Reshaping a minibinder against a DUF4364 family protein

A tryptophan, the only one in its chain, marked the binding site on the target, a DUF4364 family protein from Eubacteriales. Around it lay helical surfaces and loops, faced by an 86-residue minibinder. All structures and binding outcomes here were computed, and none was measured.

Target sequence: MAGFAFIHGELDIKLFLIYVLSKLPNPIDRNELIGICSVDGGVGWFEFAEFLEELVKTGHVEKLKDNRYMISEEGKQAAETTKTGVPFSVRMKADLAINEVAKRMRRDAAIESEIEEDPEGGTKLRLALSDSKGEILKLELLSSDEKTAKSMSSYFRKYAEEVYMNIVEILLTEETEKKMRKKEEKTNADKDTQGL

Starting binder: MDERLRRELRANFRAYVEEAERLFERYAEAGYPPPAILWRYRDDGSIEGATLLGERVSEAARELVRRQVEAHNRIIREHAERKRRR

Modelled complex:
């Protein structure tokens, strides 16, 4: 089938790795990167891992802490000049996987949670939520223990926007009640005037 | 990496590719793109799972992926067992 291509050879694999890295918004874990690059089954996990380390040695890819990788400035330039070296059908499949991972990365970056042991005893939980314009919520809570902090952290990662909306609603309680009283006073005044 | 492990993984992968190409031909005949597959690997190279991405994901595609996960992970496990017996 002429419409389906698989990546072969060292050069094609390296071009594909820099193509994928160039389209990701944040550094990516090695195994997740390889998972994207294996999207059409072209090369095994070990071959991608070897070629990824070679790209680090040549300065096209930067290796960060915790086995994470990102494209370098030299790599970005190489990706632009070699983009057509990756077959179109391979790029189309890869873009589906890249978009899925990029969506998760953007969502993960929008929601922050950190747990820190307090020297005084107890556990600090720091939570933050961002949108397209910046950070819209930042909380720091003391928790009695790490298990409770982890539970709250997990809930926040699932429902951060709802937590934010509920906090805003609670903080506006008095203003909402003022509006309701003014609306009732207006209605009663109108009825009294008409009763004349 | 162990040369035997490398050869076994490559052979398994080539068998997968051959079957995947036949499946992709059936997708093309039906007039829609084949699904992309996002693999999730563990640190030892085994596959934790996979996500199939696309407008239409057939049962044949799901079974192909399931078999590949099983075959790939079997090779990884058998290698680890050989390493421990030494």
């Amino acid at each position: 089938m002429a419409g389906f291509a698989f990546i072969h050879g060292e050069l094609d694999i390296k071009l594909f790795l820099i193509y994928v890295l160039s389209k990701l918004p944040n550094p990516i874990d090695r195994n997740e990167l390889i998972g994207i690059c294996s999207v059409d089954g072209g090369v095994g996990w070990f071959e991608f891992a070897e070629f990824l380390e070679e790209l680090v040695k040549t300065g096209h890819v930067e290796k960060l802490k915790d086995n994470r990788y990102m494209i370098s400035e030299e790599g970005k330039q190489a990706a632009e000049t070699t983009k057509t070296g990756v077959p179109f059908s391979v790029r189309m499949k890869a873009d589906l996987a890249i978009n899925e991972v990029a969506k998760r990365m953007r969502r993960d970056a929008a929601i922050e949670s950190e747990i820190e042991e307090d020297p005084e005893g107890g556990t600090k939980l720091r939570l933050a939520l961002s949108d397209s314009k910046g950070e819209i919520l930042k909380l720091e809570l003391l928790s009695s223990d790490e298990k409770t902090a982890k539970s709250m952290s997990s809930y926040f990662r699932k429902y951060a926007e709802e937590v934010y909306m509920n906090i805003v609603e609670i903080l506006l309680t008095e203003e909402t009640e003022k509006k309701m009283r003014k609306k009732e006073e207006k209605t009663n005044a109108d009825k009294d005037t008409q009763g004349l | 990496m162990d040369e035997r492990l490398r050869r076994e993984l490559r052979a398994n992968f080539r068998a997968y590719v051959e079957e995947a190409e036949r499946l992709f031909e059936r997708y093309a005949e039906a007039g829609y793109p084949p699904p992309a597959i996002l693999w999730r690997y563990r640190d030892d190279g085994s596959i934790e799972g996979a996500t199939l991405l696309g407008e239409r994901v057939s049962e044949a595609a799901r079974e192909l992926v399931r078999r590949q996960v099983e075959a790939h992970n079997r090779i990884i496990r058998e290698h680890a067992e050989r390493k421990r017996r030494r």

In the starting model, the binder's first helix ran past target Phe46, Glu47 and Phe4. Its first strand lay beside target Gly35 and Ser38 and reached the tryptophan, Trp45. Each round edited the best design so far, called the reference, and was compared with it.

Round 1. In the Glu21Asn, Leu38Phe variant, predicted recognition of the target was poorer. On the first helix, Asn21 exchanged packing on target Phe6 for a hydrogen bond to the Phe4 backbone. On the first strand, Phe38 kept leucine's contacts with target Ile36, Ala97 and Val101 and added others, but binder Trp39 lost its backbone pairing with target Gly35. The larger ring may have crowded the strand. Neither edit was kept.

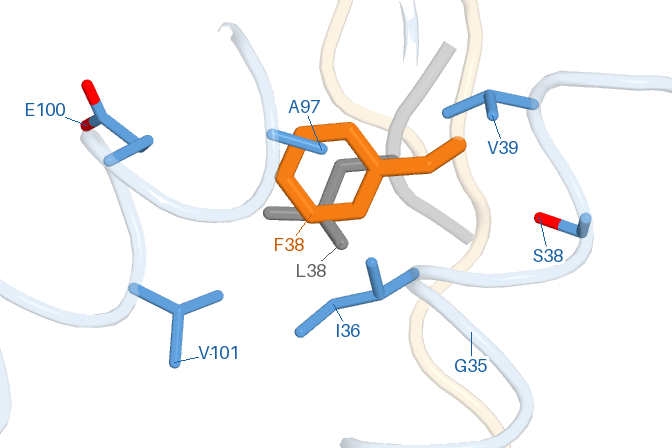
Leu38Phe near target Ile36, Ala97 and Val101, with the old side chain gray, the new one orange and target residues blue. Here and below, any dashes link polar atoms that lie close in one sampled model; the text counts only contacts that most of the models share.

Round 2. Together, Met1Leu, Phe13Thr and Trp39Asn improved predicted engagement and became the new reference. At the binder's tip, Leu1 still touched target Phe46. Helical Thr13 touched only target Gly42, where phenylalanine had covered Gly41 through Val43. Asn39 preserved the strand's pairing with target Gly35, and binder Tyr41 gained a hydrogen bond to target Ser38. Smaller side chains may have seated better against these glycines, though no edit was isolated.

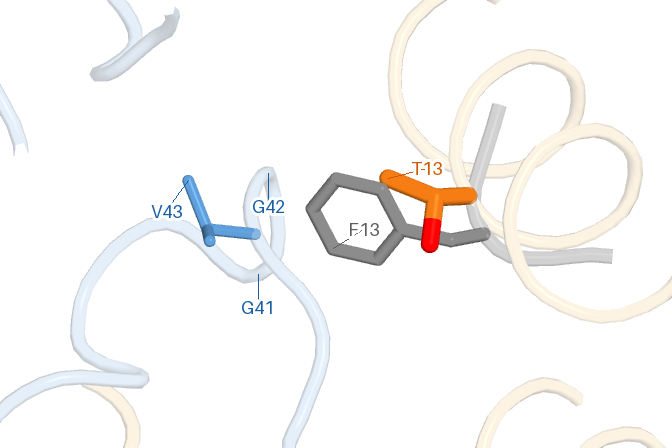
Phe13Thr beside target Gly41, Gly42 and Val43.

Round 3. With Glu19Ala and Phe24Leu, the binder was predicted to outperform the reference, and both edits were carried forward. Position 19 made no steady target contact either way, although alanine generally favors helices. Leu24, further along that helix, met target Phe4 and Phe6 as phenylalanine had. Binder Arg6 and Arg10 replaced Leu5 against target Phe46, but the contacts did not clearly explain the gain.

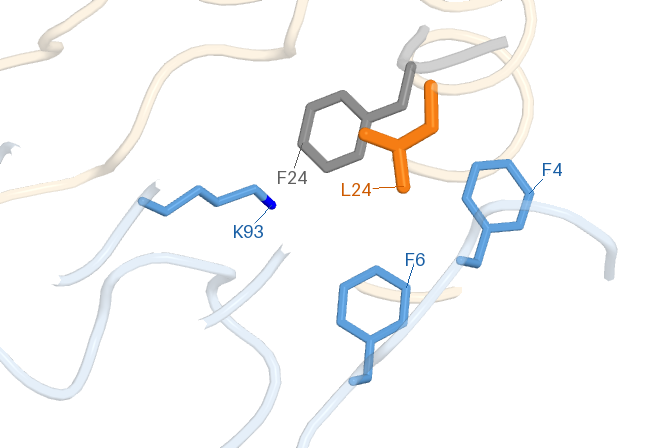
Phe24Leu with target Phe4 and Phe6.

Round 4. In the Ala36Thr, Lys83Leu variant, modelled recognition was weaker, so the reference stood. Thr36, on the first strand, touched target Val39 and Lys93 just as alanine had, while position 83 on the second helix had no steady target contact. Binder Arg6 and Arg10 left target Phe46, and Tyr16 moved from target Gly41 to Phe4. The cause remained unclear.

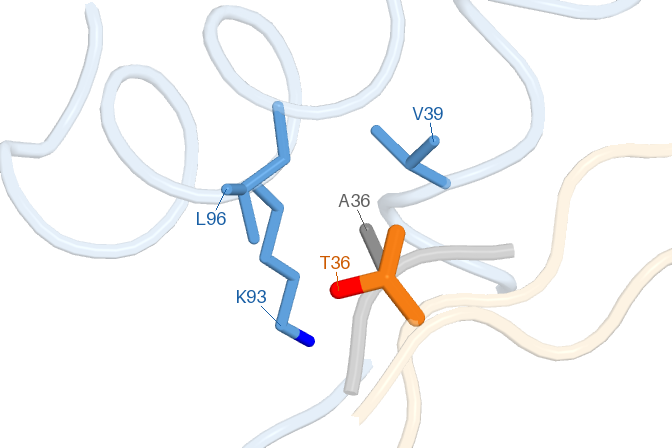
Ala36Thr near target Val39, Lys93 and Leu96.

Round 5. The effect of Arg10Trp and Ile37Leu was reduced predicted engagement, and both were dropped. Helical Arg10 had packed on target Phe46 and formed a salt bridge with Glu47, whereas uncharged tryptophan only grazed Glu47. Leu37 retained the strand's packing and backbone hydrogen bond with target Val39, making the lost charge pair the likelier cause.

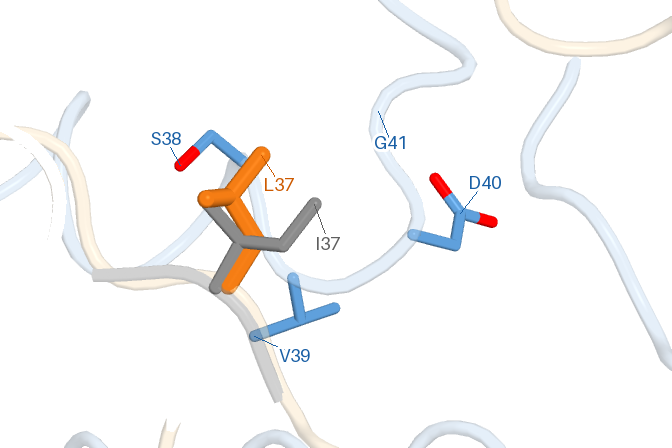
Ile37Leu alongside target Ser38, Val39 and Asp40.

Round 6. Carrying Asp43Glu and Leu53Phe, the binder was predicted to fall far short of the reference. Loop residue Asp43 had hydrogen-bonded to target Asn31, but the longer glutamate lay near target Asp29, where like charges would repel. On the second strand, Phe53 kept only target Glu100 from leucine's contacts with Leu96, Ala97 and Glu100. Either change could have hurt, and neither was kept.

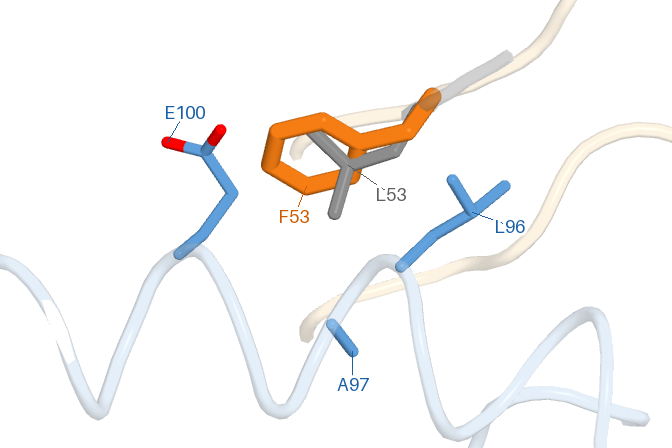
Leu53Phe facing target Leu96, Ala97 and Glu100.

Round 7. In the Leu24Phe, Ala36Thr variant, predicted recognition was better, giving a new reference. The restored Phe24 met target Ala2 and Phe4 instead of Phe4 and Phe6, while Thr36 kept alanine's partners. Binder Tyr16 and Ala20 gained contact with target Phe4, and Val17 with Ala5, suggesting a snugger fit around that loop. Threonine had also appeared in round 4, so its value apparently depended on the accompanying edit.

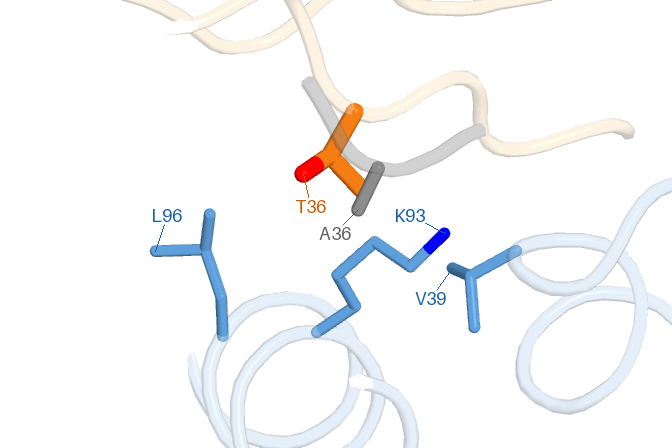
Ala36Thr with target Val39, Lys93 and Leu96.

Round 8. Leu38Ser and Asp44Leu sharply reduced predicted engagement and were discarded. The complex could not be modelled reliably, so the new contacts were unknown. Binder Leu38 had rested on target Ile36, Ala97 and Glu100, whereas loop residue Asp44 had only brushed Phe46. Putting a small polar serine on that largely nonpolar patch was the more plausible problem.

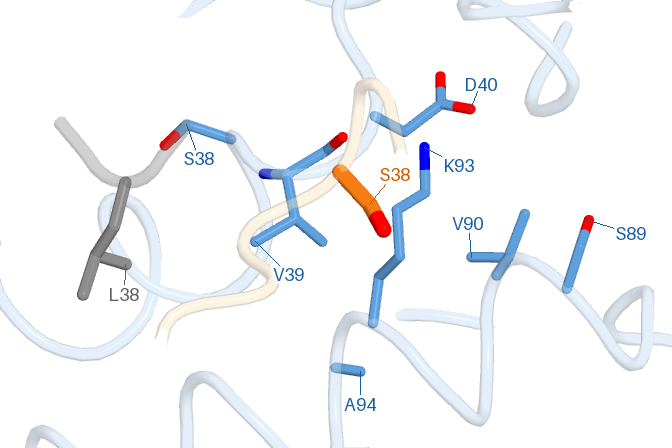
Leu38Ser laid onto the earlier design's pose, near target Ser38, Val39 and Lys93.

Round 9. With Tyr16Trp and Leu38Gln, the binder was expected to underperform, and the reference stayed. Helical Trp16 left target Phe4 for Gly41 and a hydrogen bond to the Asp40 backbone. Gln38 touched only target Glu100, losing Ile36 and Ala97, and binder Glu21 and Ile37 also lost contact with target Phe4. The new hydrogen bonding apparently did not repay the lost packing.

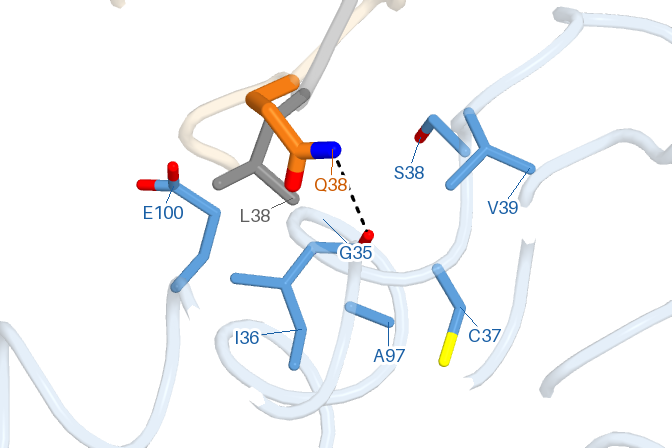
Leu38Gln near target Ile36, Ala97 and Glu100.

Round 10. In the Glu21Asp, Phe24Leu, Asn39Thr variant, computed recognition was much poorer, and nothing was retained. Glu21 had touched target Gly3 and hydrogen-bonded to the Phe4 backbone, but the shorter aspartate made no steady contact. Leu24 lost target Ala2. Thr39 merely skimmed target Gly35 and Ser38, without asparagine's backbone hydrogen bond to Ser38. Helix and strand both seemed to loosen.

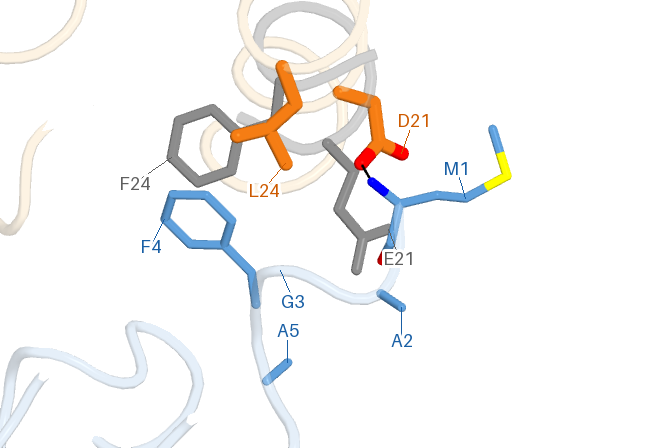
Phe24Leu and Glu21Asp beside target Ala2, Gly3 and Phe4.

Round 11. Glu21Gln and Gly45Lys lowered predicted engagement greatly and were set aside. No trustworthy arrangement of the complex emerged. Glutamine removed the charge from a binder residue that had met the target's Phe4 backbone. Binder Gly45 had only grazed target Trp45, but glycine permits loop conformations that lysine disfavors, so the loop may have been strained.

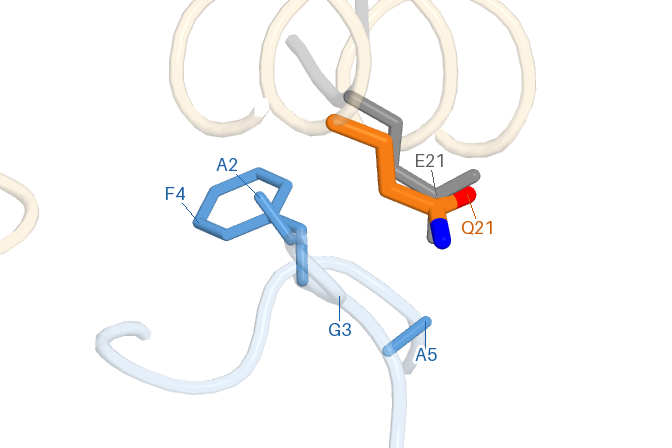
Glu21Gln laid onto the earlier design's pose, beside target Gly3 and Phe4.

Round 12. Given Glu25Asp and Leu53Ile, the binder was predicted to perform much like the reference, which stayed in place. Helical position 25 shifted its faint contact from target Ala2 to Met1. Ile53 kept leucine's packing on target Leu96 and Glu100, as suited a similarly sized aliphatic residue. Binder Glu21 lost its contacts with target Gly3 and Phe4, suggesting that they were not essential.

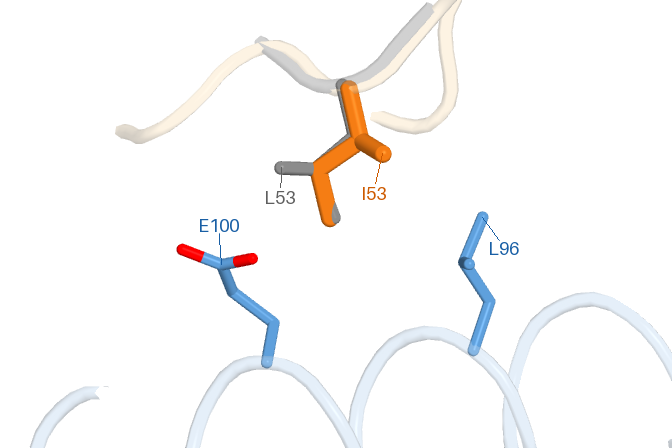
Leu53Ile against target Leu96 and Glu100.

Round 13. In the Arg42Thr, Gly45Leu variant, predicted recognition was far weaker, and the reference was unchanged. Both binder loop residues had lightly touched target Trp45, with Arg42 also brushing Asn31. Again, no dependable model of the complex resulted. Both replacements of Gly45 had now ended this way, hinting at a role in loop shape, although each came with another edit.

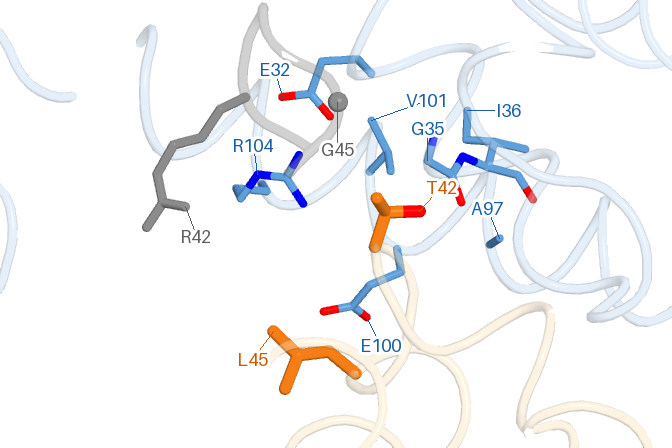
Gly45Leu and Arg42Thr laid onto the earlier design's pose, near target Glu32, Val101 and Arg104.

Round 14. Phe24Leu with Leu53Phe reduced modelled engagement, and neither was adopted. Leu24 preserved contact with target Ala2 and Phe4, though binder Glu21 lost its hold on that loop. Phe53 made no steady contact where leucine had met target Leu96 and Glu100. As in round 6, the rigid ring seemed a poor fit there.

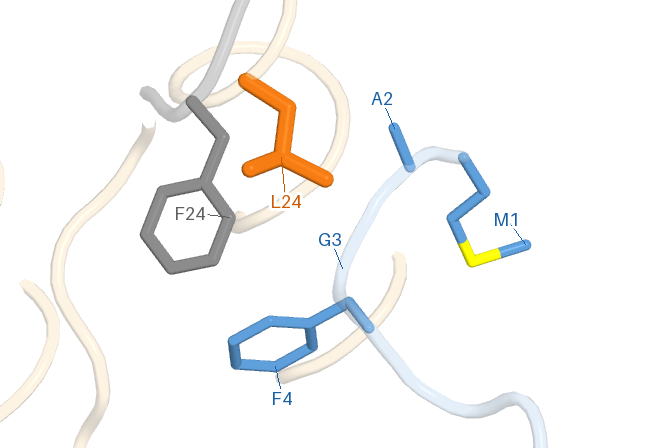
Phe24Leu beside target Ala2, Gly3 and Phe4.

Round 15. With Leu5Ile, Val17Ile and Phe24Ile, the binder was predicted to underperform badly, so the reference held. Ile5 still touched target Phe46, Ile17 moved from target Ala5 to Phe4, and Ile24 lost target Ala2. Binder Glu21 and Ile37 also parted from target Phe4. Isoleucine branches close to the backbone and favors helices less than leucine, so these edits may have unsettled the first helix.

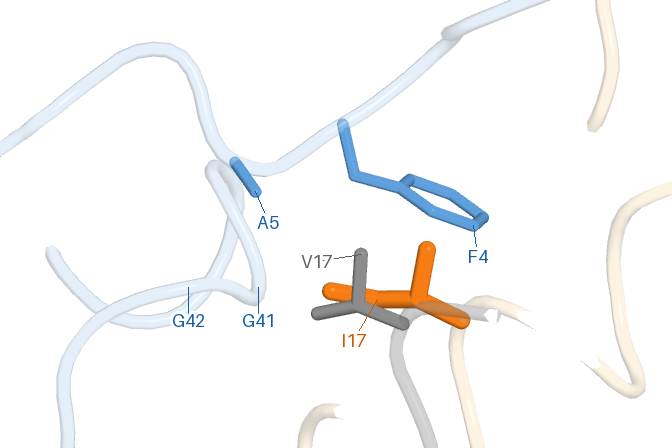
Val17Ile near target Phe4 and Ala5.

Round 16. In the Glu21Ile, Tyr41Leu variant, predicted recognition was much poorer, and both edits were rejected. Ile21 touched target Met1 and could not supply glutamate's side-chain hydrogen bond. On the first strand, Leu41 kept target Asn31, Ile34 and Gly35 but lost Ser38 and Trp45. The binder shifted, taking Tyr16 and Ala20 off target Phe4. Tyrosine's broad ring may have helped fix the orientation.

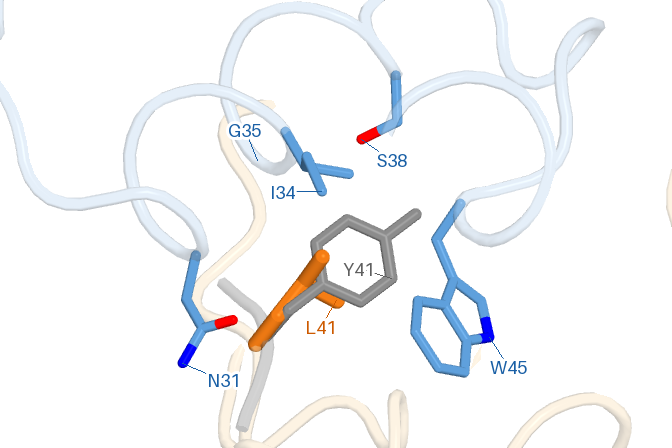
Tyr41Leu among target Asn31, Ile34, Gly35, Ser38 and Trp45.

The best design came from round 7 and was predicted to bind far better than the start, with a confidently modelled interface. It carried Met1Leu, Phe13Thr, Glu19Ala, Ala36Thr and Trp39Asn, with position 24 back at phenylalanine.

Final binder: LDERLRRELRANTRAYVEAAERLFERYAEAGYPPPTILNRYRDDGSIEGATLLGERVSEAARELVRRQVEAHNRIIREHAERKRRR

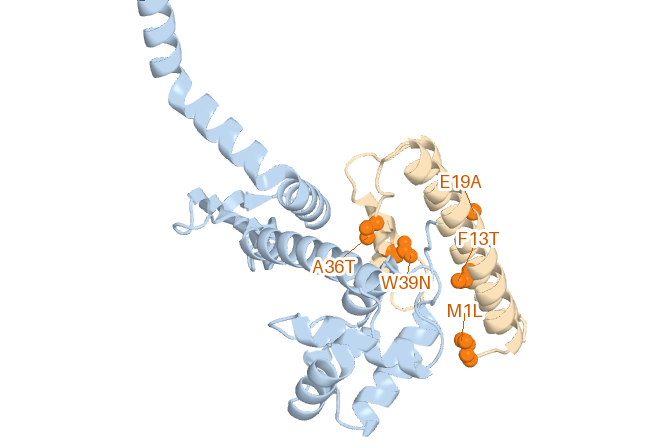
The final complex, with the target pale blue, the binder pale orange and side chains differing from the start as orange spheres.

Because edits came in groups, the preferences were inferences. Along the binder's strands, the predictions favored Leu38 against target Ile36 and Ala97, Asn39 beside target Ser38, Tyr41 reaching target Trp45, and leucine or isoleucine at 53 against target Leu96. Along the first helix, they favored leucines on target Phe46, a small residue at 13, and Tyr16, Ala20, Glu21 and Phe24 around target Phe4. Charge was best matched by binder Arg10 opposite target Glu47 and Asp43 beside target Arg30 and Asn31. The predictions discouraged polar or aromatic residues at binder position 38, phenylalanine at 53, a longer acid at 43, and replacing Arg10, Tyr41 or Gly45.